The binder covered a largely nonpolar surface on a bacterial response regulator, where exposed phenylalanines lay among small helical residues, bordered by loops and polar side chains.

Target sequence: MENEGQDVLTTGEAAQLCGVNFRTVLRWIDRGLLQAYKLPGRGDRRITRAALRSFMAAHGIPERDAPPPLPRRVLIADDEPAMARAIERVLRGAGFETAIAANGFEAGALLPTFQPGVLTLDLRMPGMDGLDVLRFLRQATLPKPFRTLVISADTEDRLAQALALGAHGVLRKPFDNAELVASVERMYLAES

Starting binder sequence: GKEVRRKIVRSLKRLIRRAKREGDKAVFQILLDALDFLKKRKGTDLPDAQIDYLLEVVRYYAAR

Computed backbone of the complex, before any changes:
């Protein structure tokens, strides 16, 4: 259990916050760069949060944060209602929460409120198509913790453009239910 | 609020007229979709994040 109110850290806890090995923290203490203390009769060292923050600020060490896991919510952008509902049914059966955007504008409008882990994009939509959505998202100031899966029957050239614009994966039409679920699940497994 | 929403609608209508004069069918449809989004939610409060998104859309197409 993480303790947000803890004022005193072990060398291991300090190392985690600095993104270094605990032996590095010991070297800092031994060199007198990072203030620490021992309790009487104990061999291990303690570091106050204040001392660690001052040390990190003085030496330009950013505090390490783990990114939150992607939520198991999928926003489905497809202008064909029957296709959108079919995708939704399959993904709900696999345990995802879903919402449908009927066009590319609506997809963008729902991102900050639905907060999906995955956006599925059909490239061929009237008006703001899937490439337009990707171009807009590259330039927007909106937070982008989600991943995009392009679902399309389009040409290899347009699929390559989607990847260049930041799409995280592609699923070609036609596909079966297993391919759809596997493609969405891969979005949750992607490495940095 | 309501003042920002009215400004967005006015801006969208102006940009729609410009896109129509210029024959830009894709931009015309995008802006119509934005206006339709607002019309379908007439009388409801929009989350601040959706207002911010609409403002970004207006700025993006106004600058083109």
């Amino acid at each position: 259990m993480e303790n947000e109110g803890q004022d005193v850290l072990t060398t291991g806890e300090a190392a985690q916050l600095c993104g270094v090995n605990f032996r590095t923290v010991l070297r800092w203490i031994d060199r007198g760069l990072l203030q620490a203390y021992k309790l009487p009769g104990r061999g291990d060292r303690r570091i106050t949060r204040a001392a660690l923050r001052s040390f990190m600020a003085a030496h330009g060490i950013p505090e390490r944060d783990a990114p939150p896991p992607l939520p198991r919510r999928v926003l489905i952008a497809d202008d064909e209602p029957a296709m959108a509902r079919a995708i939704e049914r399959v993904l709900r059966g696999a345990g995802f929460e879903t919402a449908i955007a009927a066009n590319g504008f609506e997809a963008g409008a729902l991102l900050p409120t639905f907060q999906p882990g995955v956006l599925t994009l059909d490239l061929r939509m009237p008006g703001m198509d899937g490439l337009d959505v990707l171009r807009f998202l590259r330039q927007a100031t909106l937070p982008k913790p989600f991943r995009t899966l392009v679902i399309s029957a389009d040409t290899e050239d347009r699929l390559a453009q989607a990847l260049a614009l930041g799409a995280h994966g592609v699923l070609r039409k036609p596909f079966d239910n297993a391919e759809l679920v596997a493609s969405v699940e891969r979005m949750y497994l992607a490495e940095s | 609020g309501k003042e920002v929403r009215r400004k967005i609608v006015r801006s969208l209508k102006r940009l729609i007229r410009r896109a129509k004069r210029e024959g830009d069918k894709a931009v015309f449809q995008i802006l119509l979709d934005a206006l339709d989004f607002l019309k379908k939610r007439k009388g409801t409060d929009l989350p601040d994040a959706q207002i911010d998104y609409l403002l970004e859309v207006v700025r993006y197409y106004a600058a083109r």

The 64-residue minibinder laid its second and third helices across target Phe105, Ala109 and Phe136. All structures and binding outcomes described here came from computation, and none was measured. Each variant was built on the best design so far, called the reference, and compared with it.

## Variant 1: Ile30 to Phe, Glu56 to Gln

Binder Ile30 rested against target Gly127 and Met128, while Glu56 hydrogen-bonded to target Thr141. Together the mutations were computed to be favorable, and both were kept. The binder shifted, bringing Phe30 against target Gly104, Phe105 and Val133; Gln56 met Ala140 and Thr141, retaining a bond to the latter's backbone. The ring may have filled the nonpolar surface more fully, though neither mutation was tested alone here.

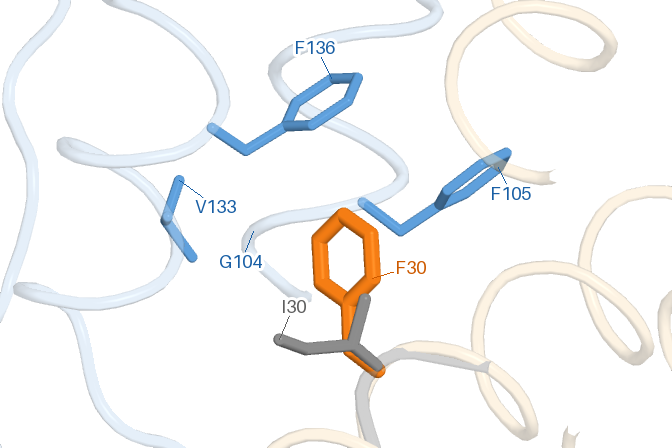
Ile30 to Phe, with the old binder laid onto the new pose, the old side chain gray, the new one orange, and target Gly104, Phe105, Val133 and Phe136 blue. In every panel, a dashed line is a polar contact in that particular model; the description keeps to bonds found in a majority of the models.

## Variant 2: Leu54 to Arg

Leu54, in the binder's third helix, touched target Phe105. With arginine there, the design was predicted to bind far worse, and the reference stood. No reliable pose emerged, probably because a long, charged side chain was hard to accommodate in this nonpolar space.

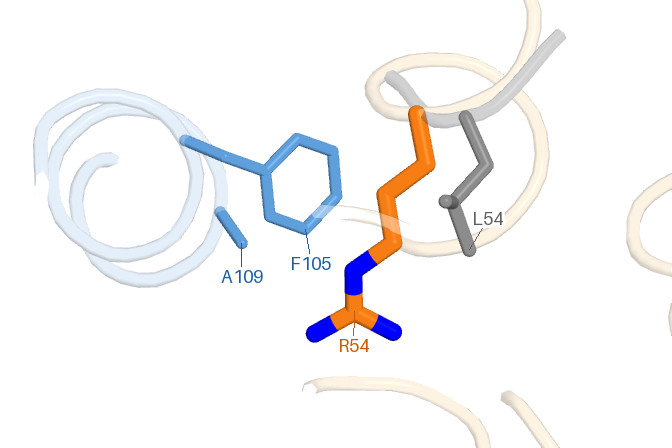
Leu54 to Arg, laid onto the earlier pose, beside target Phe105 and Ala109.

## Variant 3: Tyr53 to Trp

Binder Tyr53 hydrogen-bonded to the backbone of target Phe105 and lay against Phe105, Gly108, Ala109, Phe136 and Leu142. Tryptophan left predicted binding essentially unchanged and was not adopted. The larger ring also reached target Leu137 and Ala140, but the hydrogen bond disappeared, as did the contact of binder Val57 with Phe105. Gains and losses may have cancelled.

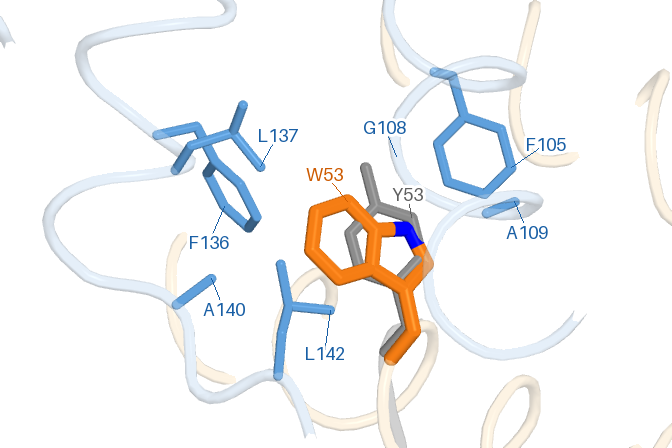
Tyr53 to Trp among target Phe105, Phe136, Leu137, Ala140 and Leu142.

## Variant 4: Phe30 to Ile, Asp33 to Gly

Binder Phe30 contacted target Gly104, Phe105 and Val133, and Asp33 leaned on target Asn103. The variant was a far poorer predicted binder and was discarded. It could not be placed with confidence. Isoleucine removed the aromatic ring, while glycine removed a contacting side chain and may have loosened the helix; their shares could not be separated.

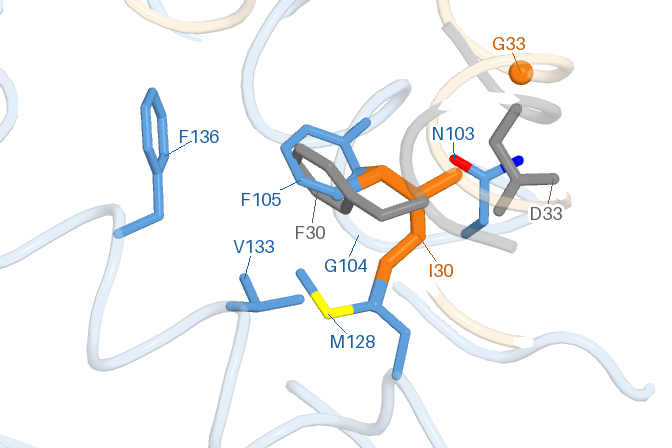
Phe30 to Ile and Asp33 to Gly near target Asn103, Gly104, Phe105 and Val133.

## Variant 5: Ala49 to Glu, Leu54 to Ala

Binder Ala49 touched target Pro112, and Leu54 touched target Phe105. This pair of mutations gave a better predicted binder, which became the reference. Glu49 stayed against Pro112, whereas Ala54 only grazed Phe105. The contacts did not explain the gain, but they suggested that a large side chain at position 54 was dispensable.

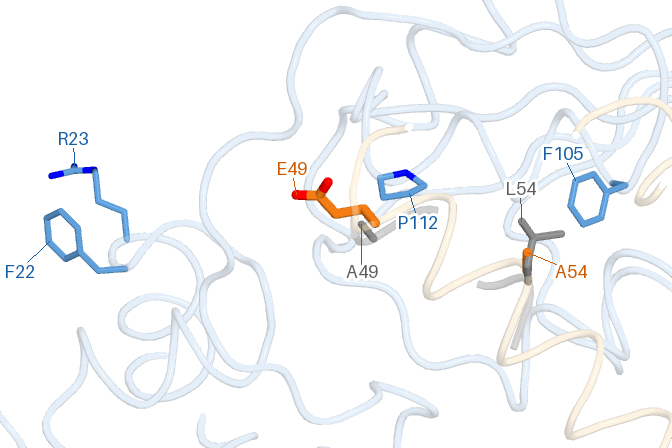
Ala49 to Glu and Leu54 to Ala with target Phe22, Arg23, Phe105 and Pro112.

## Variant 6: Phe37 to Arg

Phe37, in the binder's second helix, covered target Phe105, Glu106 and Ala109. Arginine was computed to be strongly unfavorable, so phenylalanine stayed. The model found no dependable arrangement. Although arginine might have paired with Glu106, that prospect apparently could not replace the ring's nonpolar packing.

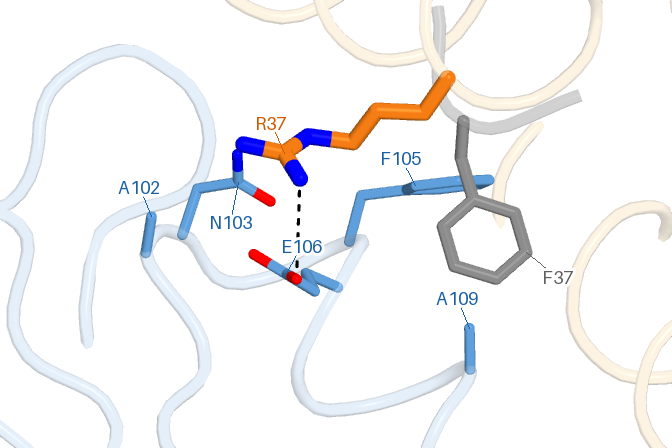
Phe37 to Arg beside target Phe105, Glu106 and Ala109.

## Variant 7: Glu49 to Phe, Tyr53 to Ile

Binder Glu49 lay against target Pro112, and Tyr53 against target Phe105, Gly108, Ala109 and Phe136. The double mutant was predicted to bind far worse and was set aside. Its placement was uncertain. A bulky ring in place of the charge at position 49, the altered shape at 53, or their combination could have been responsible.

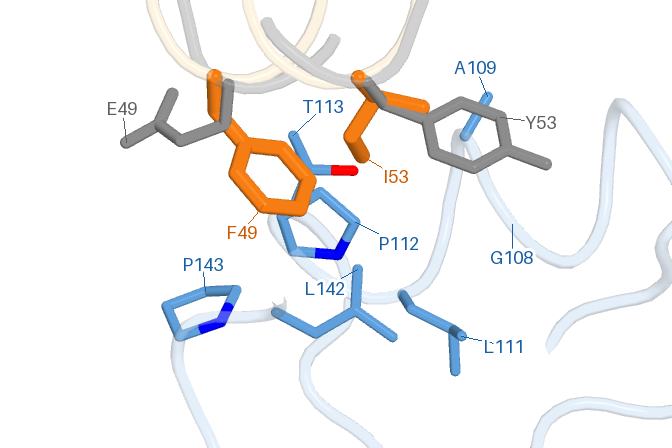
Glu49 to Phe and Tyr53 to Ile, laid onto the earlier pose, near target Gly108, Ala109, Pro112 and Thr113.

## Variant 8: Phe37 to Leu

Leucine replaced the binder ring that spanned target Phe105, Glu106 and Ala109. The result was a much poorer predicted binder, and Phe37 was retained. No trustworthy pose was obtained. Taken with the arginine variant, this suggested that nonpolar character alone was insufficient and that the broad, flat ring mattered.

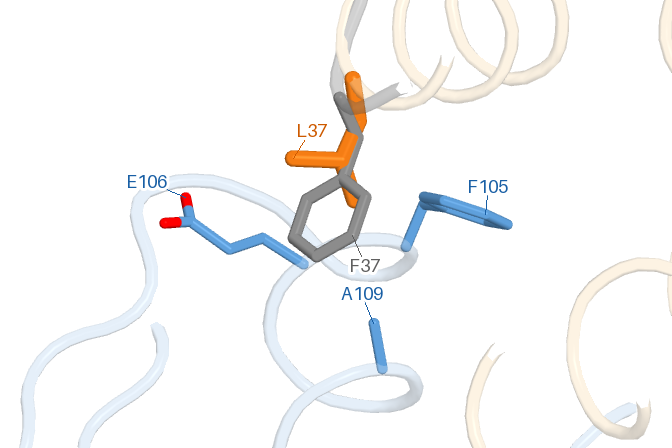
Phe37 to Leu with target Phe105, Glu106 and Ala109.

## Variant 9: Ala26 to Ser

Binder Ala26 only brushed target Gly127, Met128 and Asp132. Serine was computed to be favorable and was carried forward. It formed a hydrogen bond to Asp132, so the gain plausibly came from giving that carboxylate a hydroxyl partner with little added bulk.

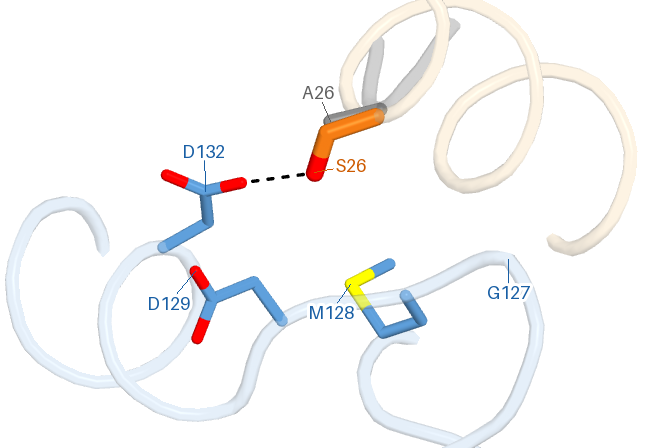
Ala26 to Ser near target Gly127, Met128, Asp129 and Asp132.

## Variant 10: Phe30 to Val

In the current reference, binder Phe30 sat against target Gly104, Phe105 and Met128. The valine variant was predicted to bind worse and was dropped. Val30 touched Gly127 and Met128, as the original isoleucine had, and seemed too short to reach Phe105. Elsewhere, binder Gln56 lost its hold on target Thr141, although binder Gln50 gained a hydrogen bond to target Thr113.

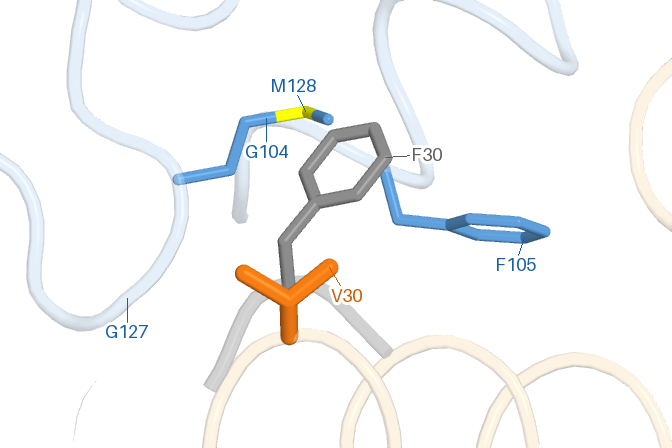
Phe30 to Val among target Gly104, Phe105, Gly127 and Met128.

## Variant 11: Arg41 to Glu, Gln56 to His

Binder Arg41 formed a salt bridge with target Glu106, while Gln56 touched target Thr141 and hydrogen-bonded to its backbone. The combination was computed to be highly unfavorable, leaving the reference unchanged. No convincing complex resulted. Repulsion between Glu41 and Glu106 was a plausible cause, but histidine may also have fitted poorly beside Thr141.

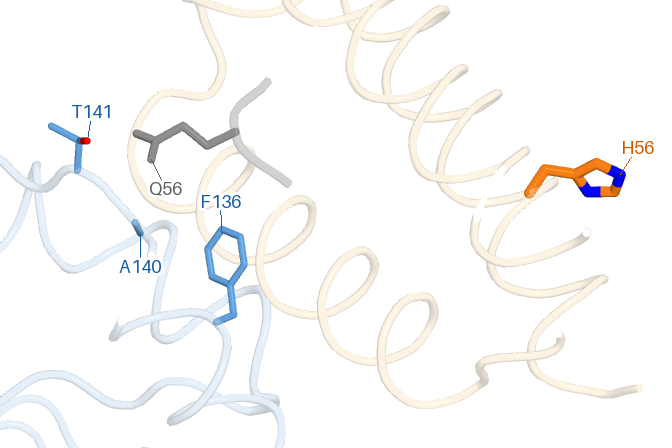
Gln56 to His, laid onto the earlier pose, with target Phe136, Ala140 and Thr141.

## Variant 12: Ala34 to Met, Gln50 to Asn

Binder Ala34 abutted target Phe105; Gln50 touched target Thr113 and hydrogen-bonded to the backbone of Ala109. A far poorer predicted binder resulted, and neither mutation was kept. Without a reliable pose, the cause remained open: methionine may have crowded Phe105, or the shorter asparagine may have fallen short of the backbone.

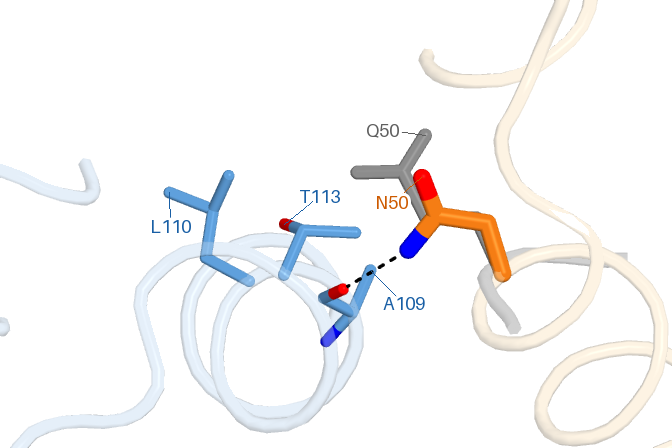
Gln50 to Asn beside target Ala109, Leu110 and Thr113.

## Variant 13: Ala54 to Arg, Gln56 to Met

Binder Ala54 lay just within reach of target Phe105, and Gln56 bonded to the backbone of target Thr141. Predicted to bind much worse, the variant was rejected. It had no well-defined placement, as when arginine previously occupied position 54. That recurrence cast suspicion on arginine, although losing the amide at 56 could have contributed.

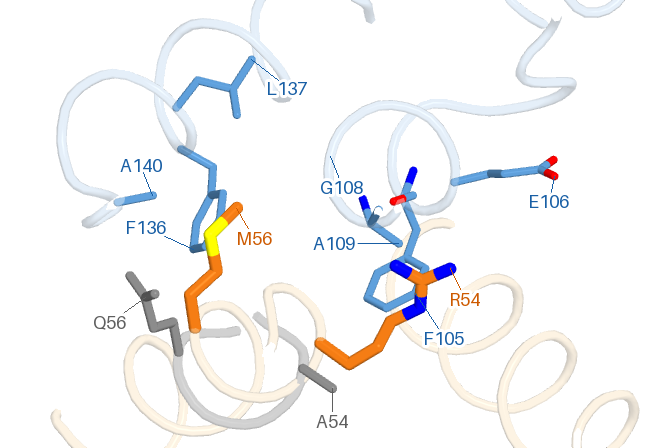
Ala54 to Arg and Gln56 to Met, laid onto the earlier pose, near target Phe105, Ala109, Phe136 and Ala140.

## Variant 14: Val27 to Ala

Val27, in the binder's second helix, made no persistent contact with the target. With alanine, the design was predicted to bind better and became the reference. Ala27 made no lasting contact either, but binder Phe30 regained target Val133. The effect was presumably indirect, perhaps through alanine's greater helix propensity or extra room for the nearby ring.

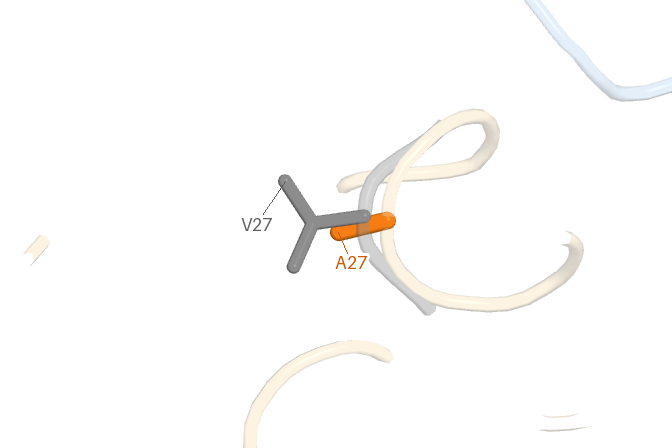
Val27 to Ala, with no target residue close enough to be drawn.

## Variant 15: Tyr53 to Ile

Binder Tyr53 bonded to the backbone of target Phe105 and contacted Phe105, Gly108, Ala109 and Phe136. Isoleucine was computed to be roughly neutral, and tyrosine remained. Ile53 lost the hydrogen bond and Phe136 but reached Pro112. Binder Phe30 exchanged target Val133 for Phe136, and binder Gln50 added packing against Ala109 and a hydrogen bond to Thr113, perhaps compensating. This tolerance implicated Phe49, alone or in combination, in variant 7, although the reference had since changed.

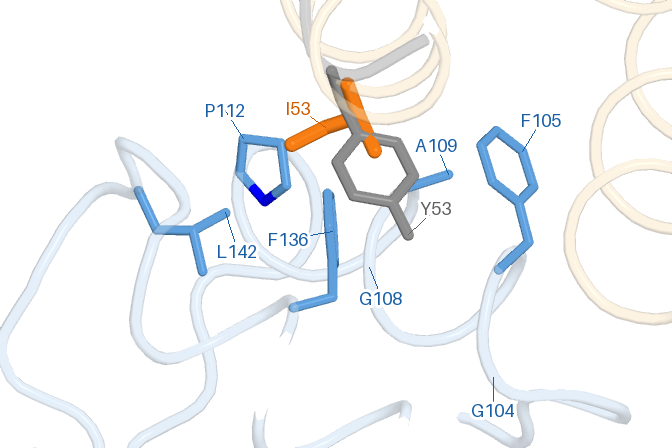
Tyr53 to Ile among target Phe105, Gly108, Ala109, Pro112 and Phe136.

## The resulting design

Variant 14 was the best design overall, a far better predicted binder than the start, with a confidently modelled interface. It carried Ala26 to Ser, Val27 to Ala, Ile30 to Phe, Ala49 to Glu, Leu54 to Ala and Glu56 to Gln.

Final binder sequence: GKEVRRKIVRSLKRLIRRAKREGDKSAFQFLLDALDFLKKRKGTDLPDEQIDYALQVVRYYAAR

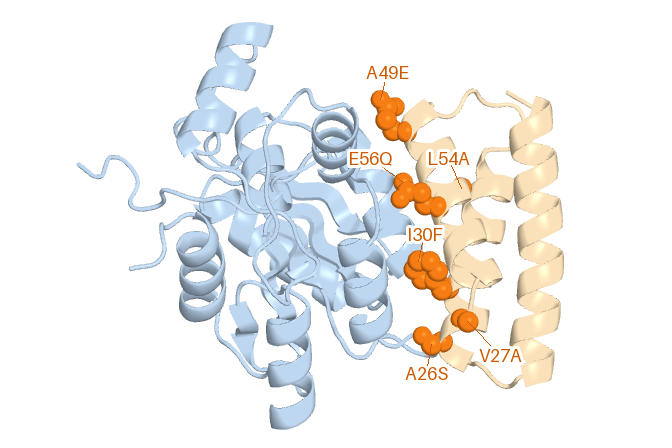
The whole final complex, with the target pale blue, the binder pale orange, and side chains that differ from the start as orange spheres.

The predictions favored phenylalanine at binder positions 30 and 37, both against target Phe105; smaller aliphatic residues were poor substitutes. Position 53 was more permissive, accepting tyrosine, tryptophan or isoleucine over target Gly108 and Ala109. Toward the edge, the model preferred a small hydrogen-bond donor at binder position 26, facing target Asp132, and alanine over valine at 27.

Binder Gln50 and Gln56 bonded to the target backbone, and they appeared worth retaining along with Asp33, Ala34, Arg41 and Glu49, though these were changed only in pairs. The predictions argued most clearly against arginine at 37 or 54, beside target Phe105. With less certainty, they also discouraged glycine at 33, bulky nonpolar residues at 34 or 49, and a negative charge at 41 facing target Glu106.